Student: One arginine catches my eye on this target: a positive charge in a helix, with greasy and aromatic residues close by. The target is a putative zinc peptidase from Eubacteriales, or perhaps one domain of it, and the binder is a nanobody. Here are the two starting sequences.
Target: MKNVIHKSVEFLVKKHKTNNPFEIASAENIIVIEEPLGSINGYYNKFVRQKMIHVNSDLSYSKQLFTCGHELGHAIHHPNANTPFLMNNTFYSINKLERQANMFAAQLLIPADIFIYYEGYSFEHISKAEYIPIELLKLRYEMLTSYYNCL
Starting nanobody: QVQLVESGGGSVQAGGSLRLSCAASGSISGIIFVGWYRQAPGKQRELVAAIFLDGQILYADFVKGRFTISRDNAKNTVYLQMNSLKPEDTAVYYCKALGLSEGDGDLFLSYWGQGTQVTVSS

Co-folded model of the target and the binder:
Amino acid sequence: MKNVIHKSVEFLVKKHKTNNPFEIASAENIIVIEEPLGSINGYYNKFVRQKMIHVNSDLSYSKQLFTCGHELGHAIHHPNANTPFLMNNTFYSINKLERQANMFAAQLLIPADIFIYYEGYSFEHISKAEYIPIELLKLRYEMLTSYYNCL
Amino acid sequence: QVQLVESGGGSVQAGGSLRLSCAASGSISGIIFVGWYRQAPGKQRELVAAIFLDGQILYADFVKGRFTISRDNAKNTVYLQMNSLKPEDTAVYYCKALGLSEGDGDLFLSYWGQGTQVTVSS
């Protein structure tokens, strides 16, 4: 799964020459709707074969960016996974899909070389300095260390 | 905690080739990146090439396809194959590893080798 997400992000970035999820969504014929969503960051749905991403317009720009990246992950890897039956089947399925969407966003938006520029700093410092949700930053690190299990 | 040993440096004529090796030992489980840097006399240390554990590779613009970075996970070794060498490639080449420091409050730390001299004569 990690290799699948890595390859899909690499393909989309090369194909569209951008890592901006709003731009990628547009180029992939996915409608992005920015609207007030209260306490919900965003969601993905597919209505009459049309993929749609909904981003809470009340979020900061950086939160909107990572939210769009997360929902783009669903649009690419889970295009039909929005039924209540699937959500109620097992906790692992729901957990797994959300984790994969976070992995997609982290791979797309957090460059691996970010850590080079922050020698001597913590995750907390990097998160604050770069406006990156700390849990996605930690996930990006885990993705780097778990790929090859050596060096 | 992490020890890096470079080898493979030496003197060659312009147009020649060298293969540098960086062998890693010690507490390497948290390492996310290994890179080659170089420093010519009177200049700052600069990135040449790097390989991340997820397979992503970076090259400096001046490499222009002349160098190839690779790794052998069984030997915990990263290689830099240097072809079409030019006199301006003359420098001390350093291996650097970057990773999360266990037990030091989740800080990202760099570990450097002692360097290996590459000299390219015209």

Tutor: That arginine is Arg140, counting straight along each chain as shown rather than by an antibody scheme. In the starting model, the binder's Asp54, in the second binding loop (CDR2), forms a salt bridge with it. Nearby, target residues Phe115, Phe123 and Tyr141 form an aromatic patch that meets the binder's Phe108, in the third loop (CDR3). One caution: both the structures and the effects on binding are computed estimates, and no experiment has tested them.

Student: What happens to binding when the nanobody carries aspartate 54 to isoleucine and phenylalanine 108 to tryptophan?

Tutor: Binding is predicted to deteriorate, so the start remains the incumbent. Asp54 had its salt bridge to Arg140, and Phe108 lay against Phe115, Phe123, Ile126 and Tyr141. The model can't place either new side chain reliably. Isoleucine has no charge to offer Arg140, which may be part of the trouble, but the two swaps can't be separated.

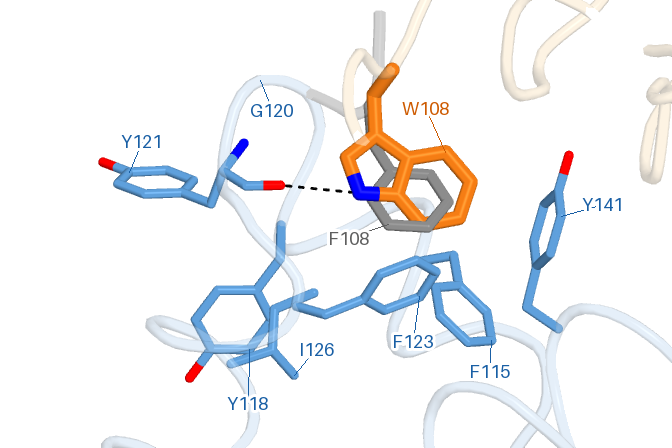
Phenylalanine 108 to tryptophan, with the old side chain in gray, the new one in orange and target residues such as Phe115, Phe123 and Tyr141 in blue. Dashes in these pictures mark polar contacts in a single prediction; some don't hold up in repeat predictions, and the text doesn't count them.

Student: Does the mutant with aspartate 54 to asparagine, leucine 100 to valine and aspartate 106 to leucine represent an improvement?

Tutor: No, a predicted regression, and the incumbent stands. Asparagine is close to aspartate in size but neutral, so it can't keep the salt bridge to Arg140. Leu100 and Asp106, both in CDR3, had touched Phe123. None of the three replacements gets a dependable placement, so the blame can't be divided.

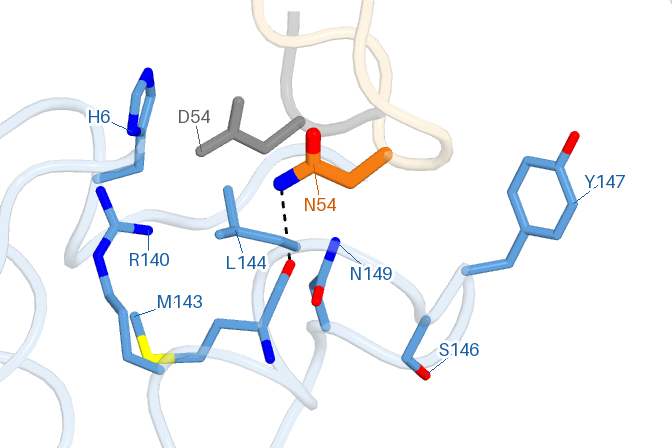
Aspartate 54 to asparagine, near target residues Arg140, Leu144 and Tyr147.

Student: Say whether glutamine 56 to glutamate with phenylalanine 108 to leucine raises binding.

Tutor: It does, by prediction, and this mutant becomes the incumbent. Gln56, in CDR2, only touched His6; Glu56 keeps that and adds a salt bridge to Arg140. Leu108 gives up Ile126 but still meets Phe115, Phe123 and Tyr141, and keeps its backbone hydrogen bonds with Gly120 and Tyr121. The new charge pair is a plausible reason, though the swaps came together.

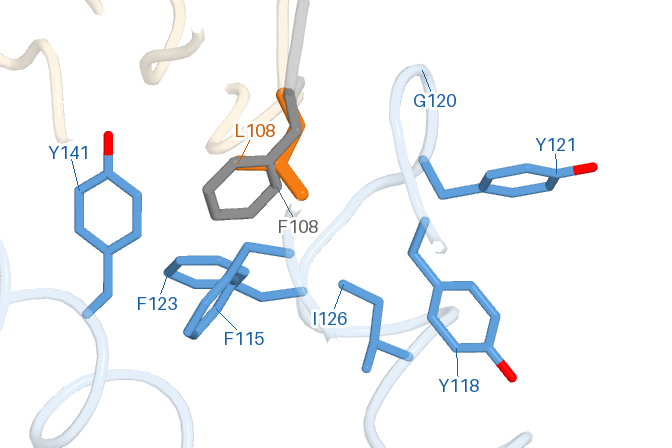
Phenylalanine 108 to leucine, facing target residues Phe115, Phe123 and Tyr141.

Student: What happens with glycine 105 to threonine and aspartate 106 to leucine?

Tutor: Binding is predicted to stay level, so the incumbent is kept. Residue 105, in CDR3, has at most a glancing contact with Ser122. Leu106 keeps Asp106's backbone hydrogen bond with Phe123 and its side-chain contact there, and adds Lys138. That looks like a gain, yet the contacts don't explain why it buys nothing.

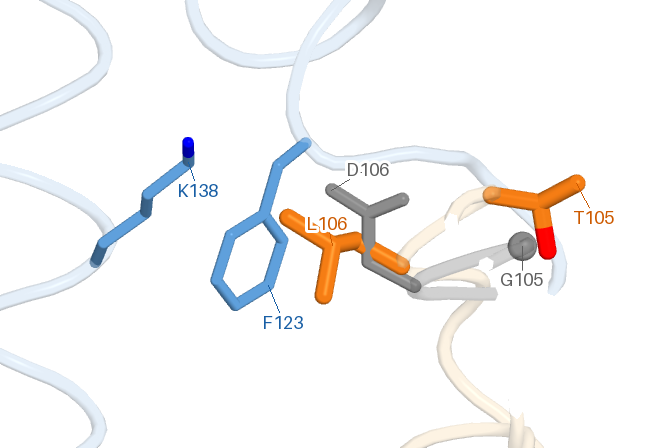
Glycine 105 to threonine and aspartate 106 to leucine, near target residues Phe123 and Lys138.

Student: Does serine 110 to glycine, on its own, represent an improvement?

Tutor: Yes, a predicted improvement, and it becomes the incumbent. Ser110, late in CDR3, hydrogen-bonded to Glu119 and rested against it. Gly110 has no side chain, but its backbone hydrogen-bonds to Glu119 instead. Perhaps the serine side chain simply wasn't needed. As a single swap, it earns the credit alone.

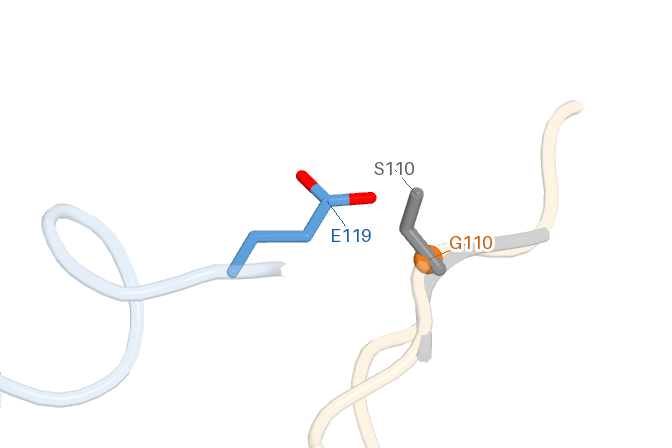
Serine 110 to glycine, beside target residue Glu119.

Student: Say whether isoleucine 32 to tryptophan raises binding.

Tutor: It doesn't; it is predicted to lower it by a large margin, and the incumbent stays. Ile32, in the first loop (CDR1), sat among Phe115, Tyr141, Leu144 and Thr145. Trp32 has no trustworthy placement. Its bulk is the likely problem, since nothing else changed.

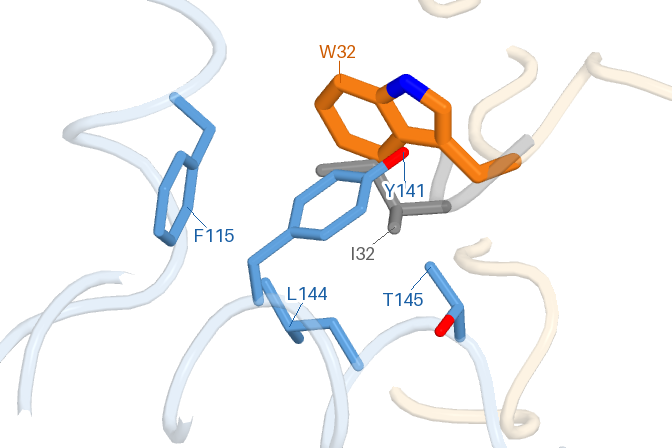
Isoleucine 32 to tryptophan, near target residues Phe115, Tyr141 and Leu144.

Student: What happens with phenylalanine 52 to histidine and leucine 58 to tyrosine?

Tutor: Binding is expected to stay level, and the incumbent is unchanged. That is surprising. In CDR2, Phe52 had touched Ala112, Ile116 and Leu144, and Leu58 had touched Asp113; both replacements lose lasting contact with the target. Even Glu56's salt bridge to Arg140 disappears. The contacts predict a loss that the outcome doesn't show, so treat this result cautiously.

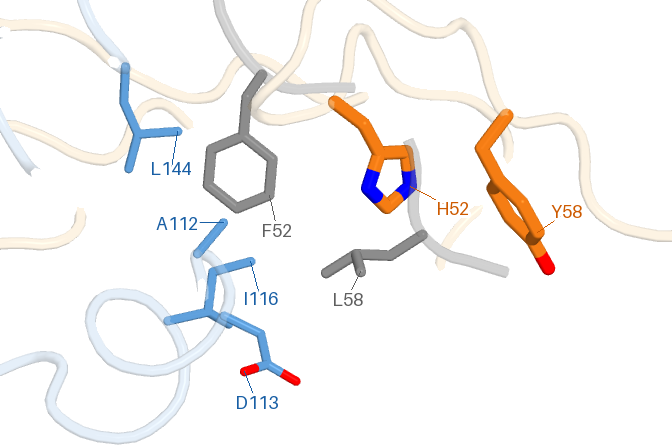
Phenylalanine 52 to histidine and leucine 58 to tyrosine, near target residues Ala112, Asp113 and Ile116.

Student: Does the mutant with aspartate 54 to glycine, leucine 100 to valine and leucine 107 to isoleucine represent an improvement?

Tutor: Yes, a predicted improvement, and it takes over as incumbent. By this stage Glu56, not Asp54, pairs with Arg140. Gly54 loses a side-chain contact with Leu144 but keeps the backbone hydrogen bond. Val100 holds on to all of Leu100's contacts, with Phe123 and Tyr141. Ile107 touches Gly120 and Ser122 as well as Tyr121. That wider contact may help, but no single swap can claim the gain.

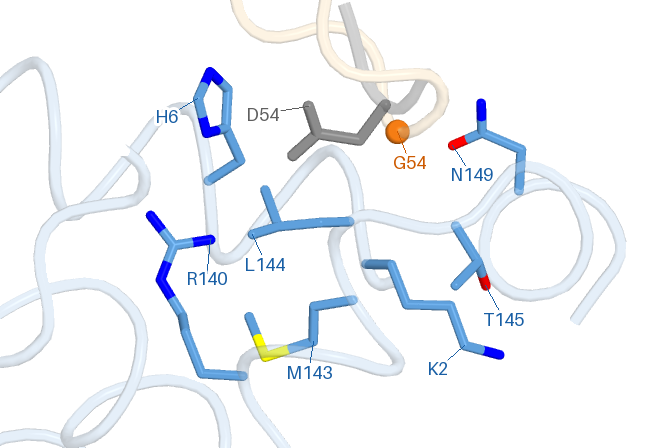
Aspartate 54 to glycine, near target residues Arg140, Leu144 and Thr145.

Student: Say whether glycine 103 to aspartate with aspartate 106 to leucine raises binding.

Tutor: It is predicted to, and this mutant is the new incumbent. Residue 103, in CDR3, has no lasting contact before or after, and Leu106 keeps what Asp106 had with Phe123. Elsewhere Glu56 gains Leu144 and Leu58 gains Asp113, while Gly30, Ile32 and Phe52 each lose a contact. Those shifts are mixed and don't account for the improvement.

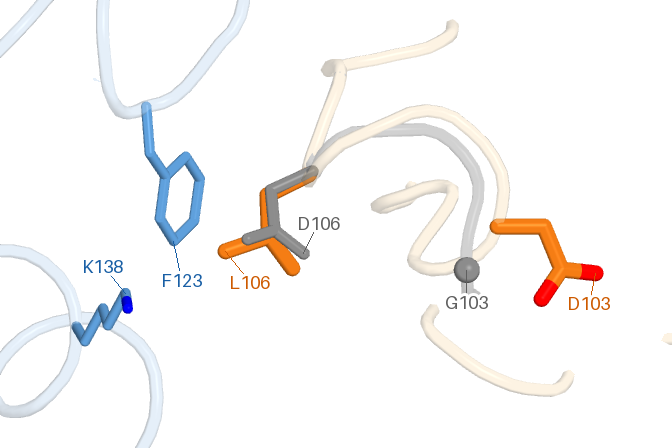
Glycine 103 to aspartate and aspartate 106 to leucine, near target residues Phe123 and Lys138.

Student: What happens with glycine 54 to serine and leucine 106 to isoleucine?

Tutor: Binding is predicted to deteriorate, so the incumbent stays. Yet nothing is visibly lost: Ser54 keeps the backbone hydrogen bond with Leu144 and adds a side-chain contact, and Ile106 matches Leu106 at Phe123. The contacts offer no explanation.

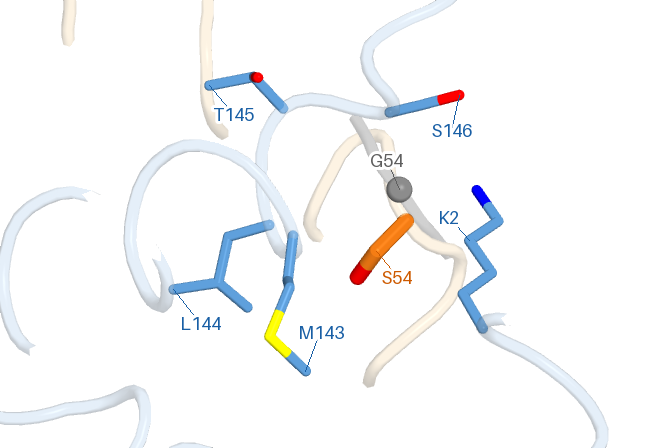
Glycine 54 to serine, near target residues Leu144 and Thr145.

Student: Does the mutant with isoleucine 32 to leucine, phenylalanine 33 to alanine and leucine 53 to arginine represent an improvement?

Tutor: Yes, a predicted improvement, and it becomes the incumbent. Leu32 keeps Phe115 and Tyr141 and trades Thr145 for Leu144. Ala33, also in CDR1, gives up Phe33's contact with Ile116, but Phe52 and Leu98 now reach that residue. Arg53, in CDR2, repeats Leu53's contacts with Leu144 and Thr145. Leucine is similar to isoleucine in size and greasiness, so position 32 plausibly tolerates it; which swap helps is unknown.

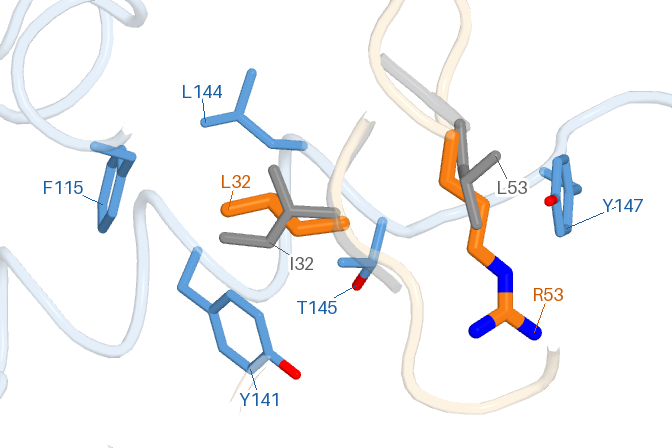
Isoleucine 32 to leucine and leucine 53 to arginine, near target residues Phe115, Tyr141, Leu144 and Thr145.

Student: Say whether glutamate 56 to tryptophan, leucine 98 to phenylalanine and leucine 109 to isoleucine together raise binding.

Tutor: They don't; they are predicted to lower it, and the incumbent stands. Trp56 touches more residues, adding Gln107 and Tyr148, but gives up the salt bridge to Arg140. In CDR3, Phe98 keeps Ile116 and loses Phe115 and Glu119, while residue 109 only grazes Glu119 either way. The lost charge pair may matter, though three swaps share the result.

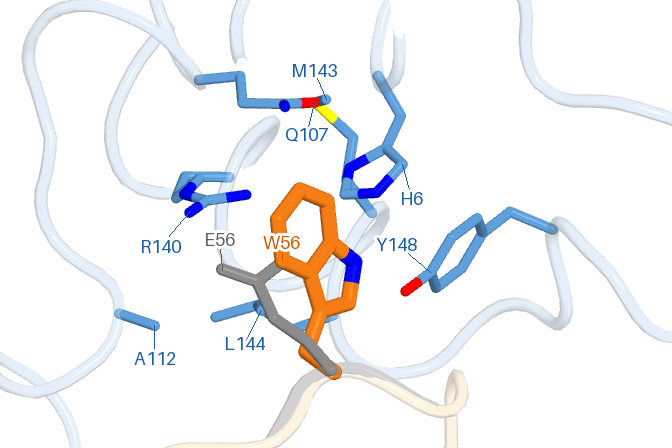
Glutamate 56 to tryptophan, near target residues His6, Gln107, Arg140 and Leu144.

Student: What happens with arginine 53 to valine alone?

Tutor: Binding is predicted to stay level, so the incumbent remains. Val53 loses the backbone hydrogen bond with Leu144, keeps Thr145 and picks up Tyr147. The new greasy contact may offset the lost bond.

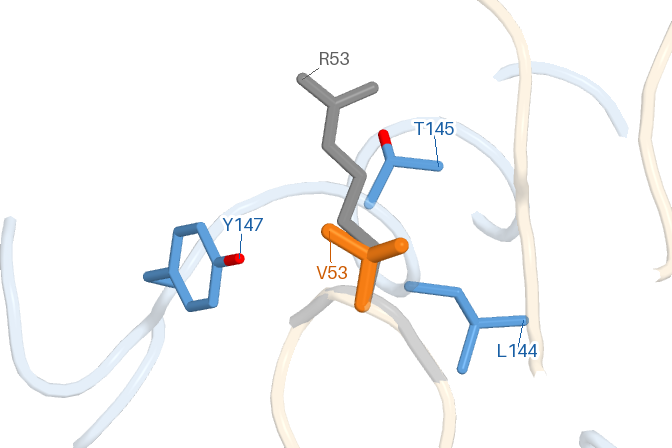
Arginine 53 to valine, near target residues Leu144, Thr145 and Tyr147.

Student: Does the mutant with arginine 53 to glycine, glycine 54 to asparagine and glutamate 56 to glutamine represent an improvement?

Tutor: No, a predicted regression, and the incumbent is kept. Gly53 drops the contact with Thr145, and Asn54 gains one with Leu144. Gln56 loses the salt bridge to Arg140 and its hold on His6, leaving only faint contacts. Glutamine is neutral, so the missing charge is a reasonable suspect, not a proven one.

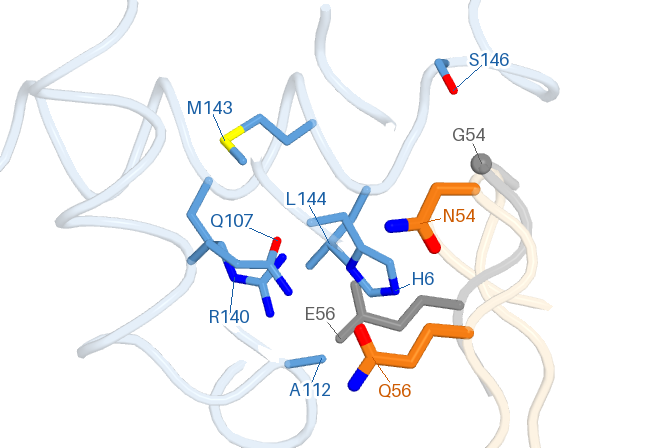
Glycine 54 to asparagine and glutamate 56 to glutamine, near target residues His6, Arg140 and Leu144.

Student: Say whether leucine 58 to alanine with leucine 108 to histidine raises binding.

Tutor: It doesn't; it is predicted to lower it by a large margin, and the incumbent stays. Ala58 nearly loses Asp113 and no longer reaches Ala112. His108 gives up Phe115, Phe123, Tyr118 and the backbone hydrogen bonds with Gly120 and Tyr121. Histidine is more polar than leucine, which probably suits the aromatic patch poorly, but the shorter alanine may contribute too.

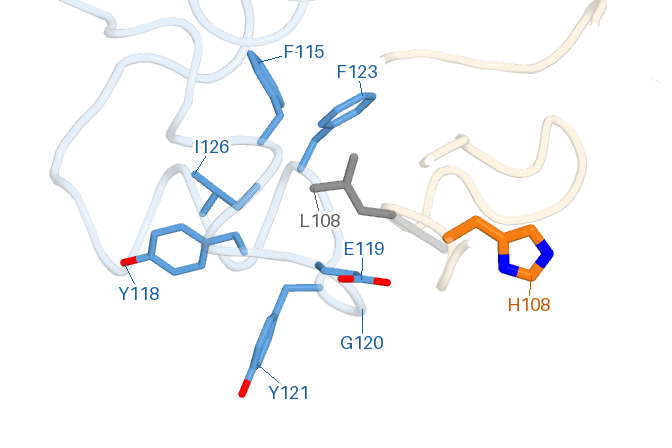
Leucine 108 to histidine, near target residues Phe115, Tyr118, Tyr121 and Phe123.

Student: What happens with alanine 50 to phenylalanine, valine 100 to tyrosine and isoleucine 107 to methionine?

Tutor: Binding is predicted to deteriorate, leaving the incumbent in place. Phe50, in CDR2, gains Ile116. But Tyr100 loses Phe123, Met107 exchanges Ser122 for Gly120, and neighbours Leu98, Leu106 and Leu108 each lose a contact. The added bulk may disturb the CDR3 fit, though no one swap can be singled out.

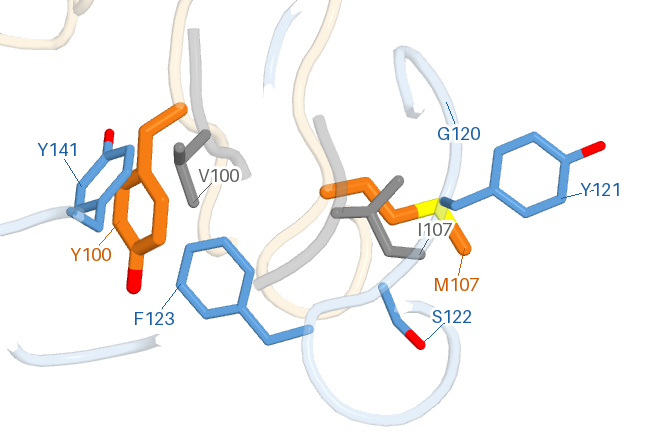
Valine 100 to tyrosine and isoleucine 107 to methionine, near target residues Gly120, Ser122, Phe123 and Tyr141.

Student: Does the mutant with glutamate 56 to glutamine, leucine 58 to tyrosine and isoleucine 107 to methionine represent an improvement?

Tutor: No, a predicted regression, and the incumbent holds. Gln56 keeps Leu144 but loses His6 and the salt bridge to Arg140. Tyr58 and Met107 are left with only fleeting contacts. Losing the charge pair again fits the decline, without proving the cause.

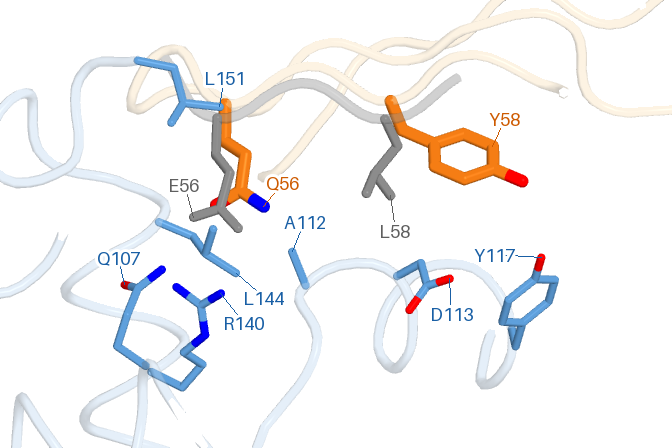
Glutamate 56 to glutamine and leucine 58 to tyrosine, near target residues Ala112, Asp113, Arg140 and Leu144.

Student: Say whether arginine 53 to glutamate, glutamate 102 to proline and glycine 105 to threonine raise binding.

Tutor: They don't; binding is predicted to be flat, and the incumbent is unchanged. Glu53 loses the backbone hydrogen bond with Leu144 but keeps Thr145. Residue 102, in CDR3, has no lasting contact either way, and residue 105 stays at the fringe. Little of the interface changes, which fits a flat result.

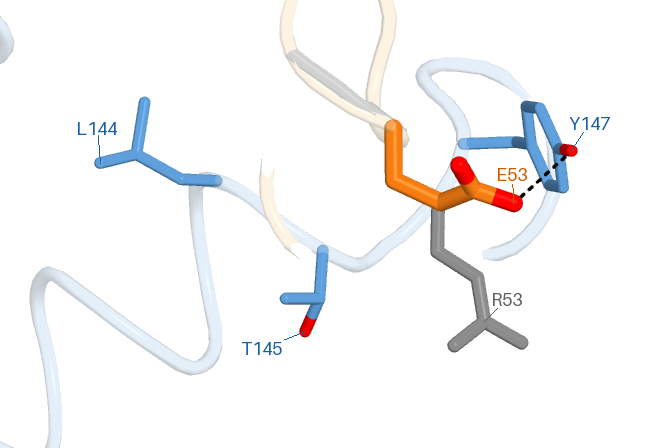
Arginine 53 to glutamate, near target residues Leu144, Thr145 and Tyr147.

Student: So which design finishes as the overall best?

Tutor: The one that brought in Leu32, Ala33 and Arg53, on top of the earlier accepted swaps. It is predicted to bind far better than the start.
Final nanobody: QVQLVESGGGSVQAGGSLRLSCAASGSISGILAVGWYRQAPGKQRELVAAIFRGGEILYADFVKGRFTISRDNAKNTVYLQMNSLKPEDTAVYYCKALGVSEDDGLILLGYWGQGTQVTVSS

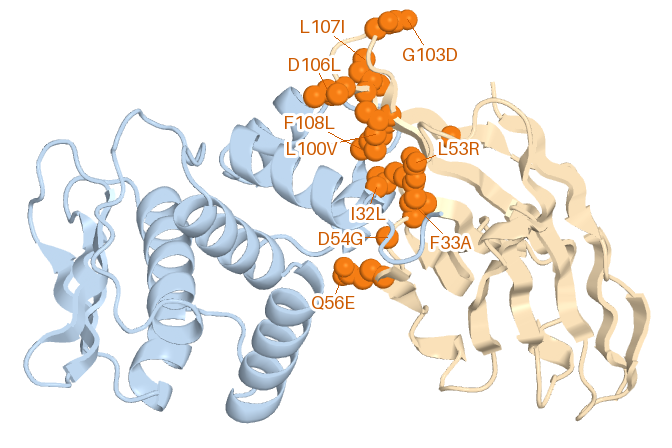
The whole final complex, with the target in pale blue, the nanobody in pale orange and the side chains that differ from the start as orange spheres.

Student: What does this target want from a binder, then?

Tutor: The predictions favor a negative charge facing Arg140, with glutamate at 56. Every mutant that replaced Glu56 was predicted worse, though always alongside other swaps. The one flat mutant that lost the salt bridge kept Glu56 itself, so the bridge may not be the whole story.

Against Phe115, Phe123 and Tyr141, they favor mid-sized greasy side chains: leucine at 32 and 108, valine at 100. Avoid tryptophan at 32, the clearest warning because it was tested alone. Tryptophan or histidine at 108 and tyrosine at 100 also appear only in losing mutants, but with company. At 107, isoleucine sits in the best design, while methionine appears in two losers.

Glycine at 110 is the one gain pinned to a single swap; its backbone still reaches Glu119. Glycine at 54 also belongs to the best design, and serine or asparagine there came with losses, though never alone. Leucine at 106 fits beside Phe123, but its record is mixed.

Position 53 looks forgiving: valine alone was level, and so was glutamate in company. Keep leucine at 58 for Ala112 and Asp113, and phenylalanine at 52 for Ala112, Ile116 and Leu144, but hold both lightly, because changing them together made no predicted difference.